Editing a minibinder against a ferredoxin family protein

The starting design is an 85-residue minibinder that rests its first and fourth helices against a ferredoxin family protein.

Target sequence: MKIYINEEFCSGCGICIEFCPKKILIPSSSLSKKGVFPPMVNKIEECTECKICELYCSDFAIAVEGDNHE

Starting design: SPRKVMMLIISDKLRMIFKGVDKEVIERADEIKNLVKQNNFKEAKLRVDDLADRTFEVIENGGLKDKEDEMMARKAIERMRMLLN

Computed backbone of the complex, before any changes:
């Protein structure tokens, strides 16, 4: 399981952090080049691939890629 | 690949926005989605201009009533172009 975050696209709205049911995402501790705090991945092993973060991201800045095992 | 997954997300979003609004935008978004699924990013890149032209035409003709949908549709095109360049 991989979660990709494109900091160039991210506006820092925090919606993905708030709505992740497993609280996998936390705010970055450092400002991005855009002057915001994008999400960072904290507990990837708990990800269920629900894709709520993708659904609610209005910047197209977060993507979830599942393992391709068959 | 993050490019592949994001392209699929963007294509699906355009489909949702234009459902019941314009069949041609949906058809062009679906074409790009299928090419991306096949890892054919060269052909997908060539099709983005056709998708963009129709999307902007529908927006300019007042086809989307929700200004947030207009913003998302324009952003979707911009992101596709950025991902494929």
């Amino acid at each position: 399981m991989k979660i990709y975050i494109n900091e160039e696209f991210c506006s820092g709205c925090g919606i993905c952090i708030e709505f992740c049911p497993k609280k996998i995402l936390i705010p970055s501790s450092s400002l991005s080049k855009k002057g915001v705090f994008p999400p960072m991945v904290n507990k990837i092993e708990e990800c269920t691939e629900c894709k709520i973060c993708e659904l609610y991201c209005s910047d197209f800045a977060i993507a979830v890629e599942g393992d391709n095992h068959e | 690949s993050p490019r592949k997954v994001m392209m699929l997300i963007i294509s699906d979003k355009l489909r949702m926005i234009f459902k019941g609004v314009d069949k041609e935008v949906i058809e062009r978004a679906d074409e790009i989605k299928n090419l991306v699924k096949q890892n054919n990013f060269k052909e997908a890149k060539l099709r983005v201009d056709d998708l963009a032209d129709r999307t902007f035409e529908v927006i300019e003709n007042g086809g989307l009533k929700d200004k947030e949908d207009e913003m998302m549709a324009r952003k979707a095109i911009e992101r596709m172009r950025m991902l494929l360049n």

On binder helix 1, P2, V5, M6 and I9 lie against the target's strands. Binder I10 and K13 join M72, K75, A76 and R79 of helix 4 around the target's loop residue F60, while binder R79, M82 and L83 meet target F9. Every structure and every effect on binding described here is a computational prediction, with nothing measured.

Does M6F, on helix 1, bring stronger binding than the starting design?

Result: Yes, predicted binding is far stronger, and the edit is kept. Methionine touches target F60, A61, I62 and A63; phenylalanine holds these and also reaches Y4 and N6. Its broad, rigid ring probably covers this surface more fully. Binder M82 also gains contact with target E8.

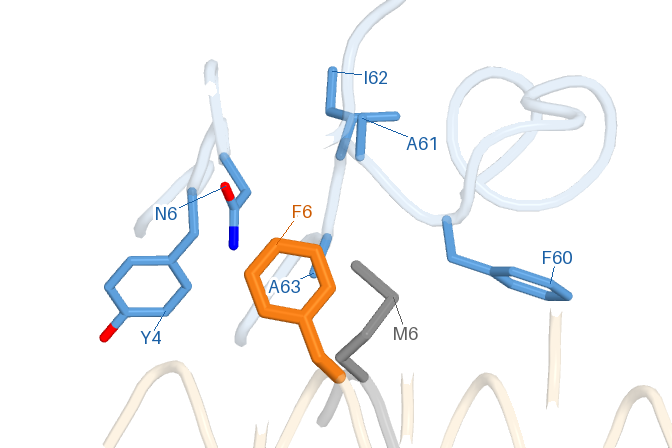
M6F beside target Y4, N6 and F60 to A63, with the old side chain gray, the new one orange and target residues blue. Throughout, dashed lines are the polar contacts of just the one model drawn; some don't hold up in repeat predictions, and the text doesn't count them.

Does K13R, further along helix 1, favour or disfavour binding?

Result: It favours predicted binding and joins M6F in the best design so far. Lysine only leans on target F60. Arginine also touches target L55 and hydrogen-bonds to the backbone of E54 and L55, plausibly because its guanidinium group can serve several carbonyls at a helix end.

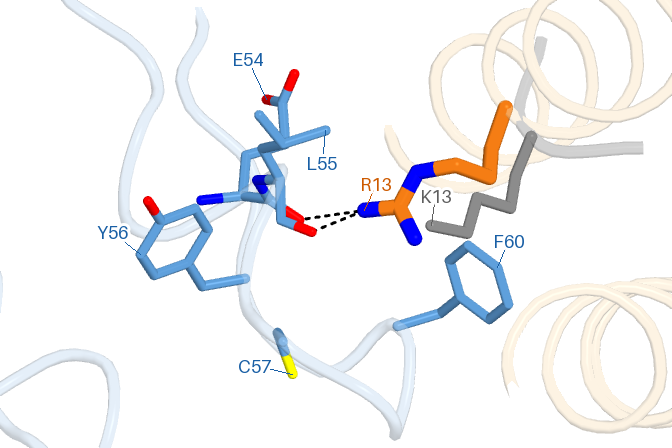
K13R with target E54 to C57 and F60.

Is E68S, on helix 4, affinity-enhancing, affinity-reducing or affinity-neutral?

Result: Affinity-neutral in the prediction, so E68 stays. Neither glutamate nor serine makes lasting contact with the target.

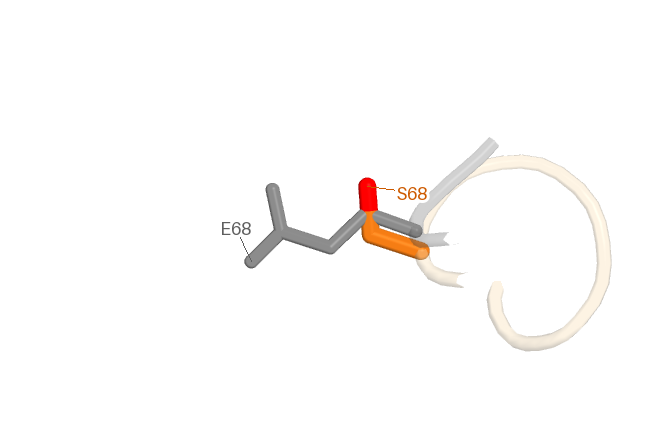
E68S, with no target residue near enough to draw.

Is binding worse or better with T55V, on helix 3?

Result: Neither; predicted binding is about the same, and T55 stays. The edit swaps a hydroxyl for a methyl group, but neither side chain steadily engages the target.

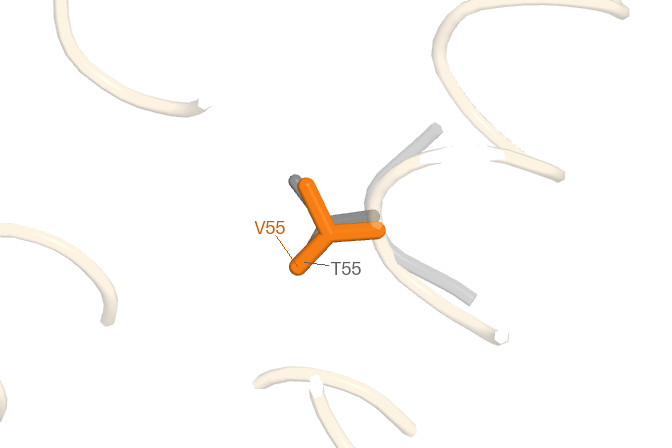
T55V, with no target residue within drawing distance.

Does R79Y, on helix 4, strengthen binding over the best design so far?

Result: No, modelled binding weakens, and R79 stays. Arginine hydrogen-bonds to the backbone of target F9 and D59 and forms a salt bridge with D59. Tyrosine rests against F9, D59 and F60 without those bonds, suggesting that packing alone is a poor substitute. Binder V5 and R13 also lose their packing against target Y4 and L55, respectively.

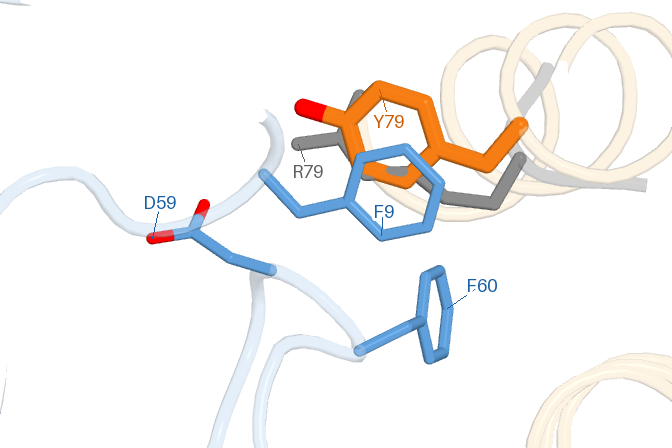
R79Y with target F9, D59 and F60.

Does K75Q/R79K, on helix 4, favour or disfavour binding?

Result: It is predicted to do neither, and the mutant is set aside. Binder Q75 keeps the hydrogen bond to the backbone of target S58 and trades a salt bridge with D59 for a hydrogen bond. Binder K79 loses its own salt bridge and the bond to target F9, but still bonds to the D59 backbone. The salt bridges seem dispensable while these hydrogen bonds remain.

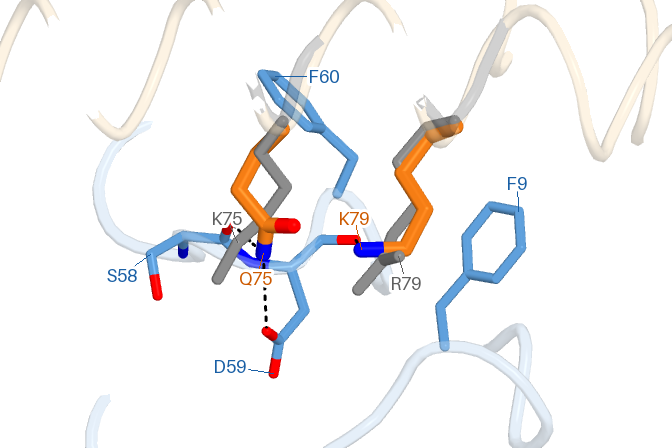
K75Q/R79K with target F9, S58, D59 and F60.

Would you class F6H/R13K, on helix 1, as enhancing, reducing or neutral for affinity?

Result: Strongly reducing, by prediction, so neither edit is kept. The more polar histidine bonds to the backbone of target A61 but gives up Y4, N6, F60 and I62. Lysine loses the backbone bonds to target E54 and L55, and binder R79 also sheds polar contacts. This mutant cannot show how much each edit costs.

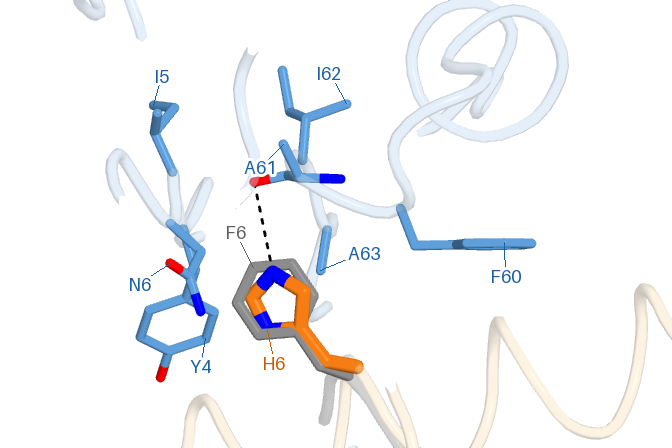
F6H with target Y4 to N6 and F60 to A63.

Is binding worse or better with the reversion F6M alone?

Result: Far worse in the prediction, so F6 stays. Methionine retains target F60 to A63 but loses Y4 and N6, and binder V5 and R13 no longer pack against target Y4 and L55. Arginine at 13 apparently cannot make up for the missing ring.

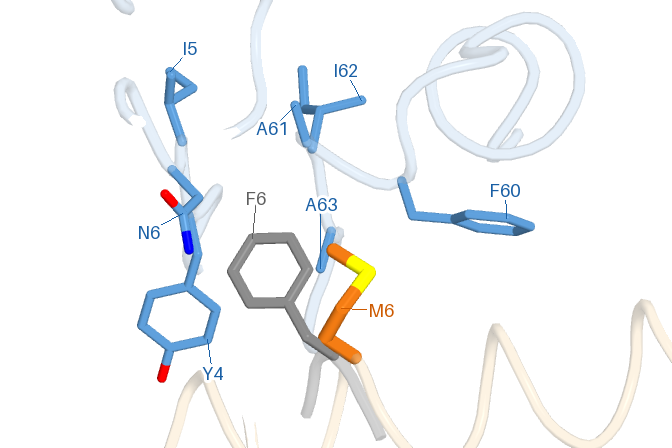
F6M with target Y4 to N6 and F60 to A63.

Does L83G, on helix 4, bring about stronger binding?

Result: No, predicted binding weakens, and L83 stays. Leucine sits against target F9, which glycine only grazes, and binder K75 loses its bond to the target's S58 backbone. Lost hydrophobic cover is a likely cause, and glycine may also loosen the helix.

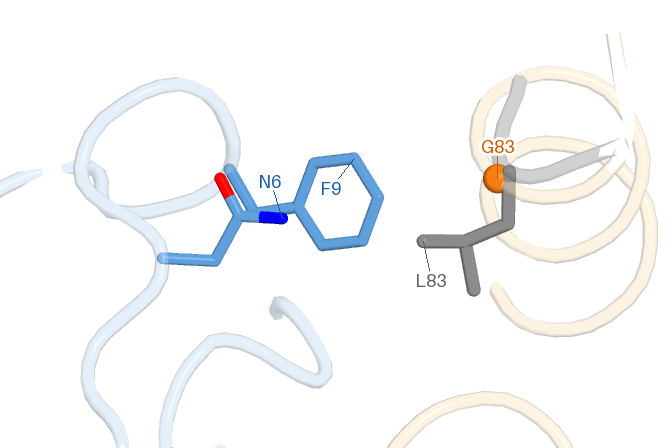
L83G with target N6 and F9.

Does R13V, on helix 1, favour or disfavour binding?

Result: It strongly disfavours computed binding and is dropped. Valine still touches target F60, but its short, nonpolar side chain cannot bond to the backbone of E54 and L55. Binder V5 also loses target Y4. As with lysine, touching F60 seems to be only part of this position's job.

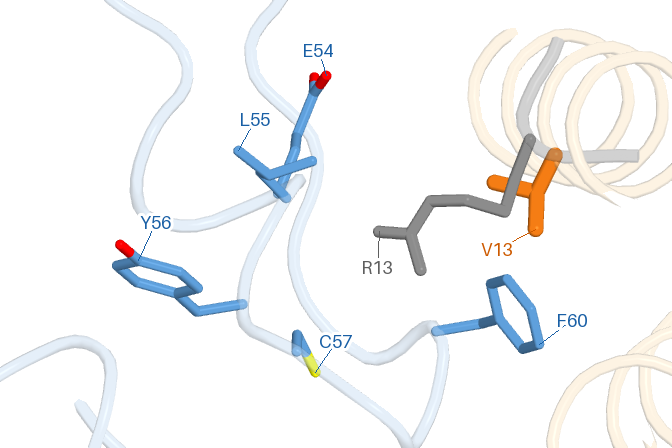
R13V with target E54 to C57 and F60.

Is K75Y, on helix 4, affinity-enhancing, affinity-reducing or affinity-neutral?

Result: Sharply affinity-reducing as modelled, so K75 stays. Tyrosine keeps contact with target F60 but loses the S58 backbone bond and the D59 salt bridge, while binder R79 loses its bond to target F9. Glutamine kept polar links to S58 and D59 and was tolerated, which suggests that those links matter more than the charge.

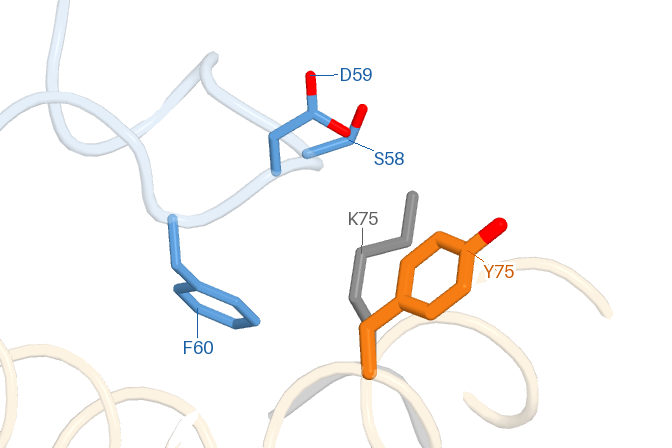
K75Y with target S58, D59 and F60.

Is binding worse or better with I9A/M82V, on helices 1 and 4?

Result: Better by prediction, and both edits enter the best design so far. Binder A9 keeps target E54 but releases A63, which binder V5 now touches. Binder V82 meets target F9 as methionine did, and binder R13 gains a bond to the backbone of target C57. Smaller side chains may let the helices settle differently, but neither edit can be credited alone.

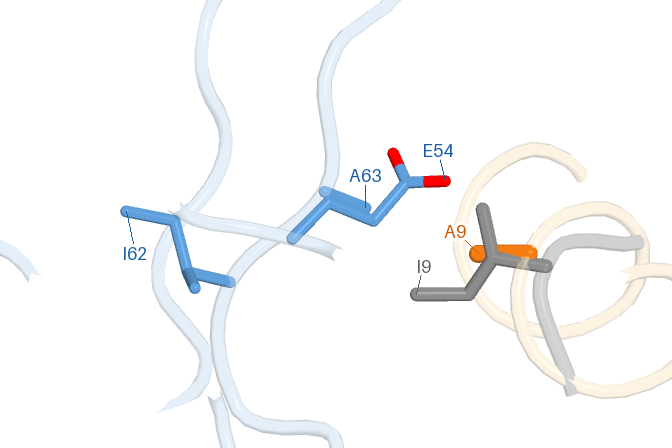
I9A with target E54, I62 and A63.

Does A76W, on helix 4, give stronger binding than the best design so far?

Result: No, predicted binding is far weaker, and A76 stays. Tryptophan still touches target F60 and even adds a bond to the S58 backbone. On helix 1, however, A9 shifts from target E54 to F60, R13 loses target C57, and M16 loses target L55. The bulky ring probably disturbs how the helices sit around F60.

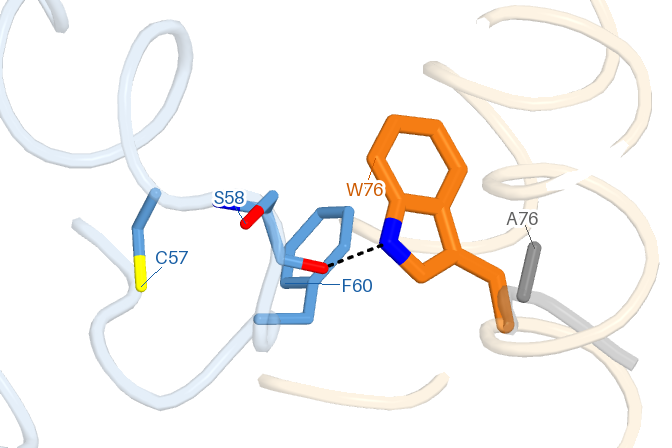
A76W with target C57, S58 and F60.

Does A76V, at the same position, favour or disfavour binding?

Result: It heavily disfavours modelled binding and is dropped. Valine touches target F60 as alanine does, but binder R13 loses its bond to target C57 and binder R79 its salt bridge with target D59. Taken with tryptophan, this suggests there is little room here for anything beyond a methyl group.

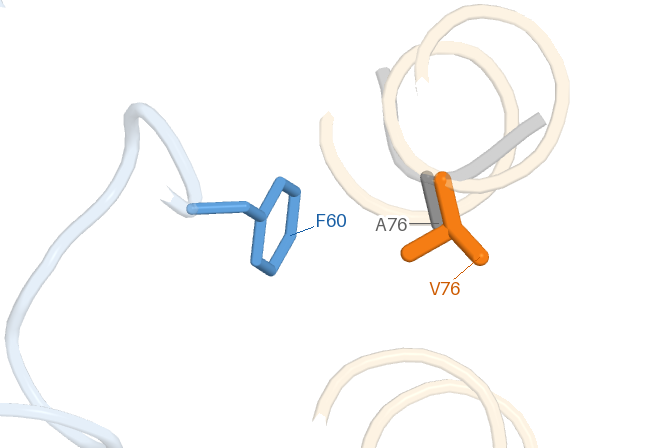
A76V with target F60.

Would you class A9K/R13K, on helix 1, as enhancing, reducing or neutral for affinity?

Result: Reducing, as computed, so neither edit is kept. Binder K9 gains a salt bridge with target E54 and a bond to the V64 backbone, but sits near the like charge of target K51. Binder K13 loses arginine's backbone bonds, and V5 and M16 part from target A63 and L55. The earlier K13R mutant makes position 13 a likely contributor, while the effect of A9K alone is unknown.

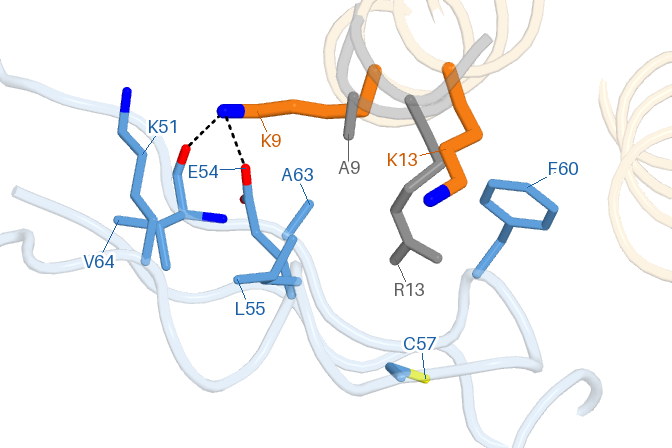
A9K/R13K with target K51, E54, L55, C57, F60, A63 and V64.

Is binding worse or better with A9M, on helix 1?

Result: Neither; predicted binding is essentially unchanged, and A9 stays. Methionine keeps target E54 and adds F60, while binder M16 loses target L55. These changes may offset each other, and position 9 apparently need not be small.

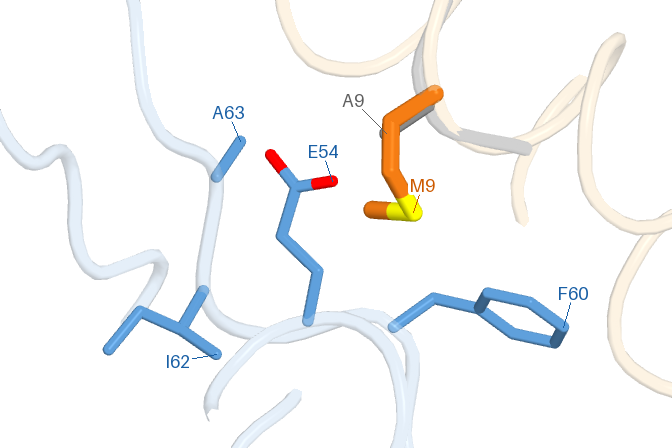
A9M with target E54, F60, I62 and A63.

Does F6M strengthen binding now that I9A/M82V is in place?

Result: No, computed binding weakens, and F6 stays. Here both side chains touch target Y4 to N6 and A61 to A63. Binder R79 loses its salt bridge with target D59, but that loss was tolerated in K75Q/R79K, so the contacts do not clearly explain the outcome.

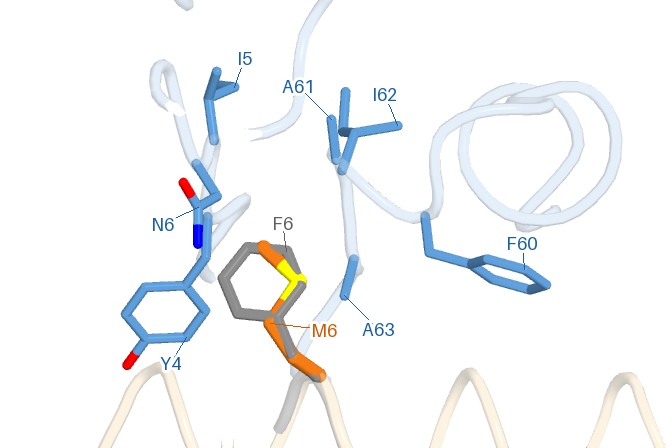
F6M with target Y4 to N6 and F60 to A63.

The best design overall carries M6F/I9A/K13R/M82V. Its interface is modelled with confidence, and it is predicted to bind far better than the starting design.

Final design: SPRKVFMLAISDRLRMIFKGVDKEVIERADEIKNLVKQNNFKEAKLRVDDLADRTFEVIENGGLKDKEDEMMARKAIERMRVLLN

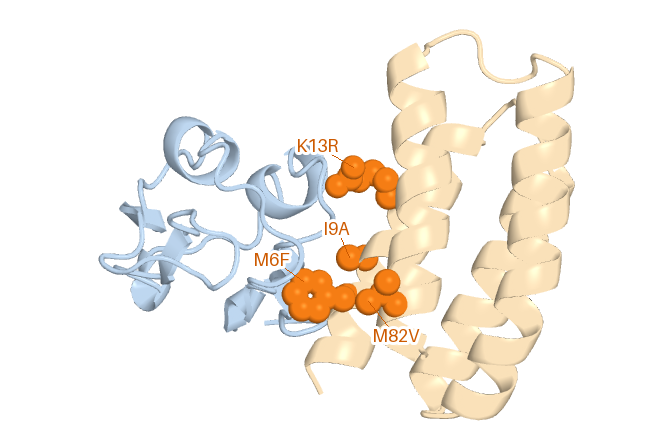
The final complex, with the target pale blue, the binder pale orange and side chains that differ from the start as orange spheres.

Against this target, the predictions favour phenylalanine at binder position 6, spread across the target's strands, and arginine at 13, bonding to the backbone of target E54, L55 and C57. They favour alanine at binder 76, close against target F60, flanked by flexible hydrogen-bond donors at 75 and 79 for target S58 and D59. Lysine and arginine serve there, and glutamine paired with lysine does about as well. Leucine at binder 83 covers target F9. Alanine at binder 9 and valine at 82 are favoured as a pair, though 9 also accepts methionine.

The predictions count against methionine at binder 6, lysine or valine at 13, tyrosine at 75 or 79, added bulk at 76 and glycine at 83. The edits tried away from the interface, at 55 and 68, offer no predicted gain.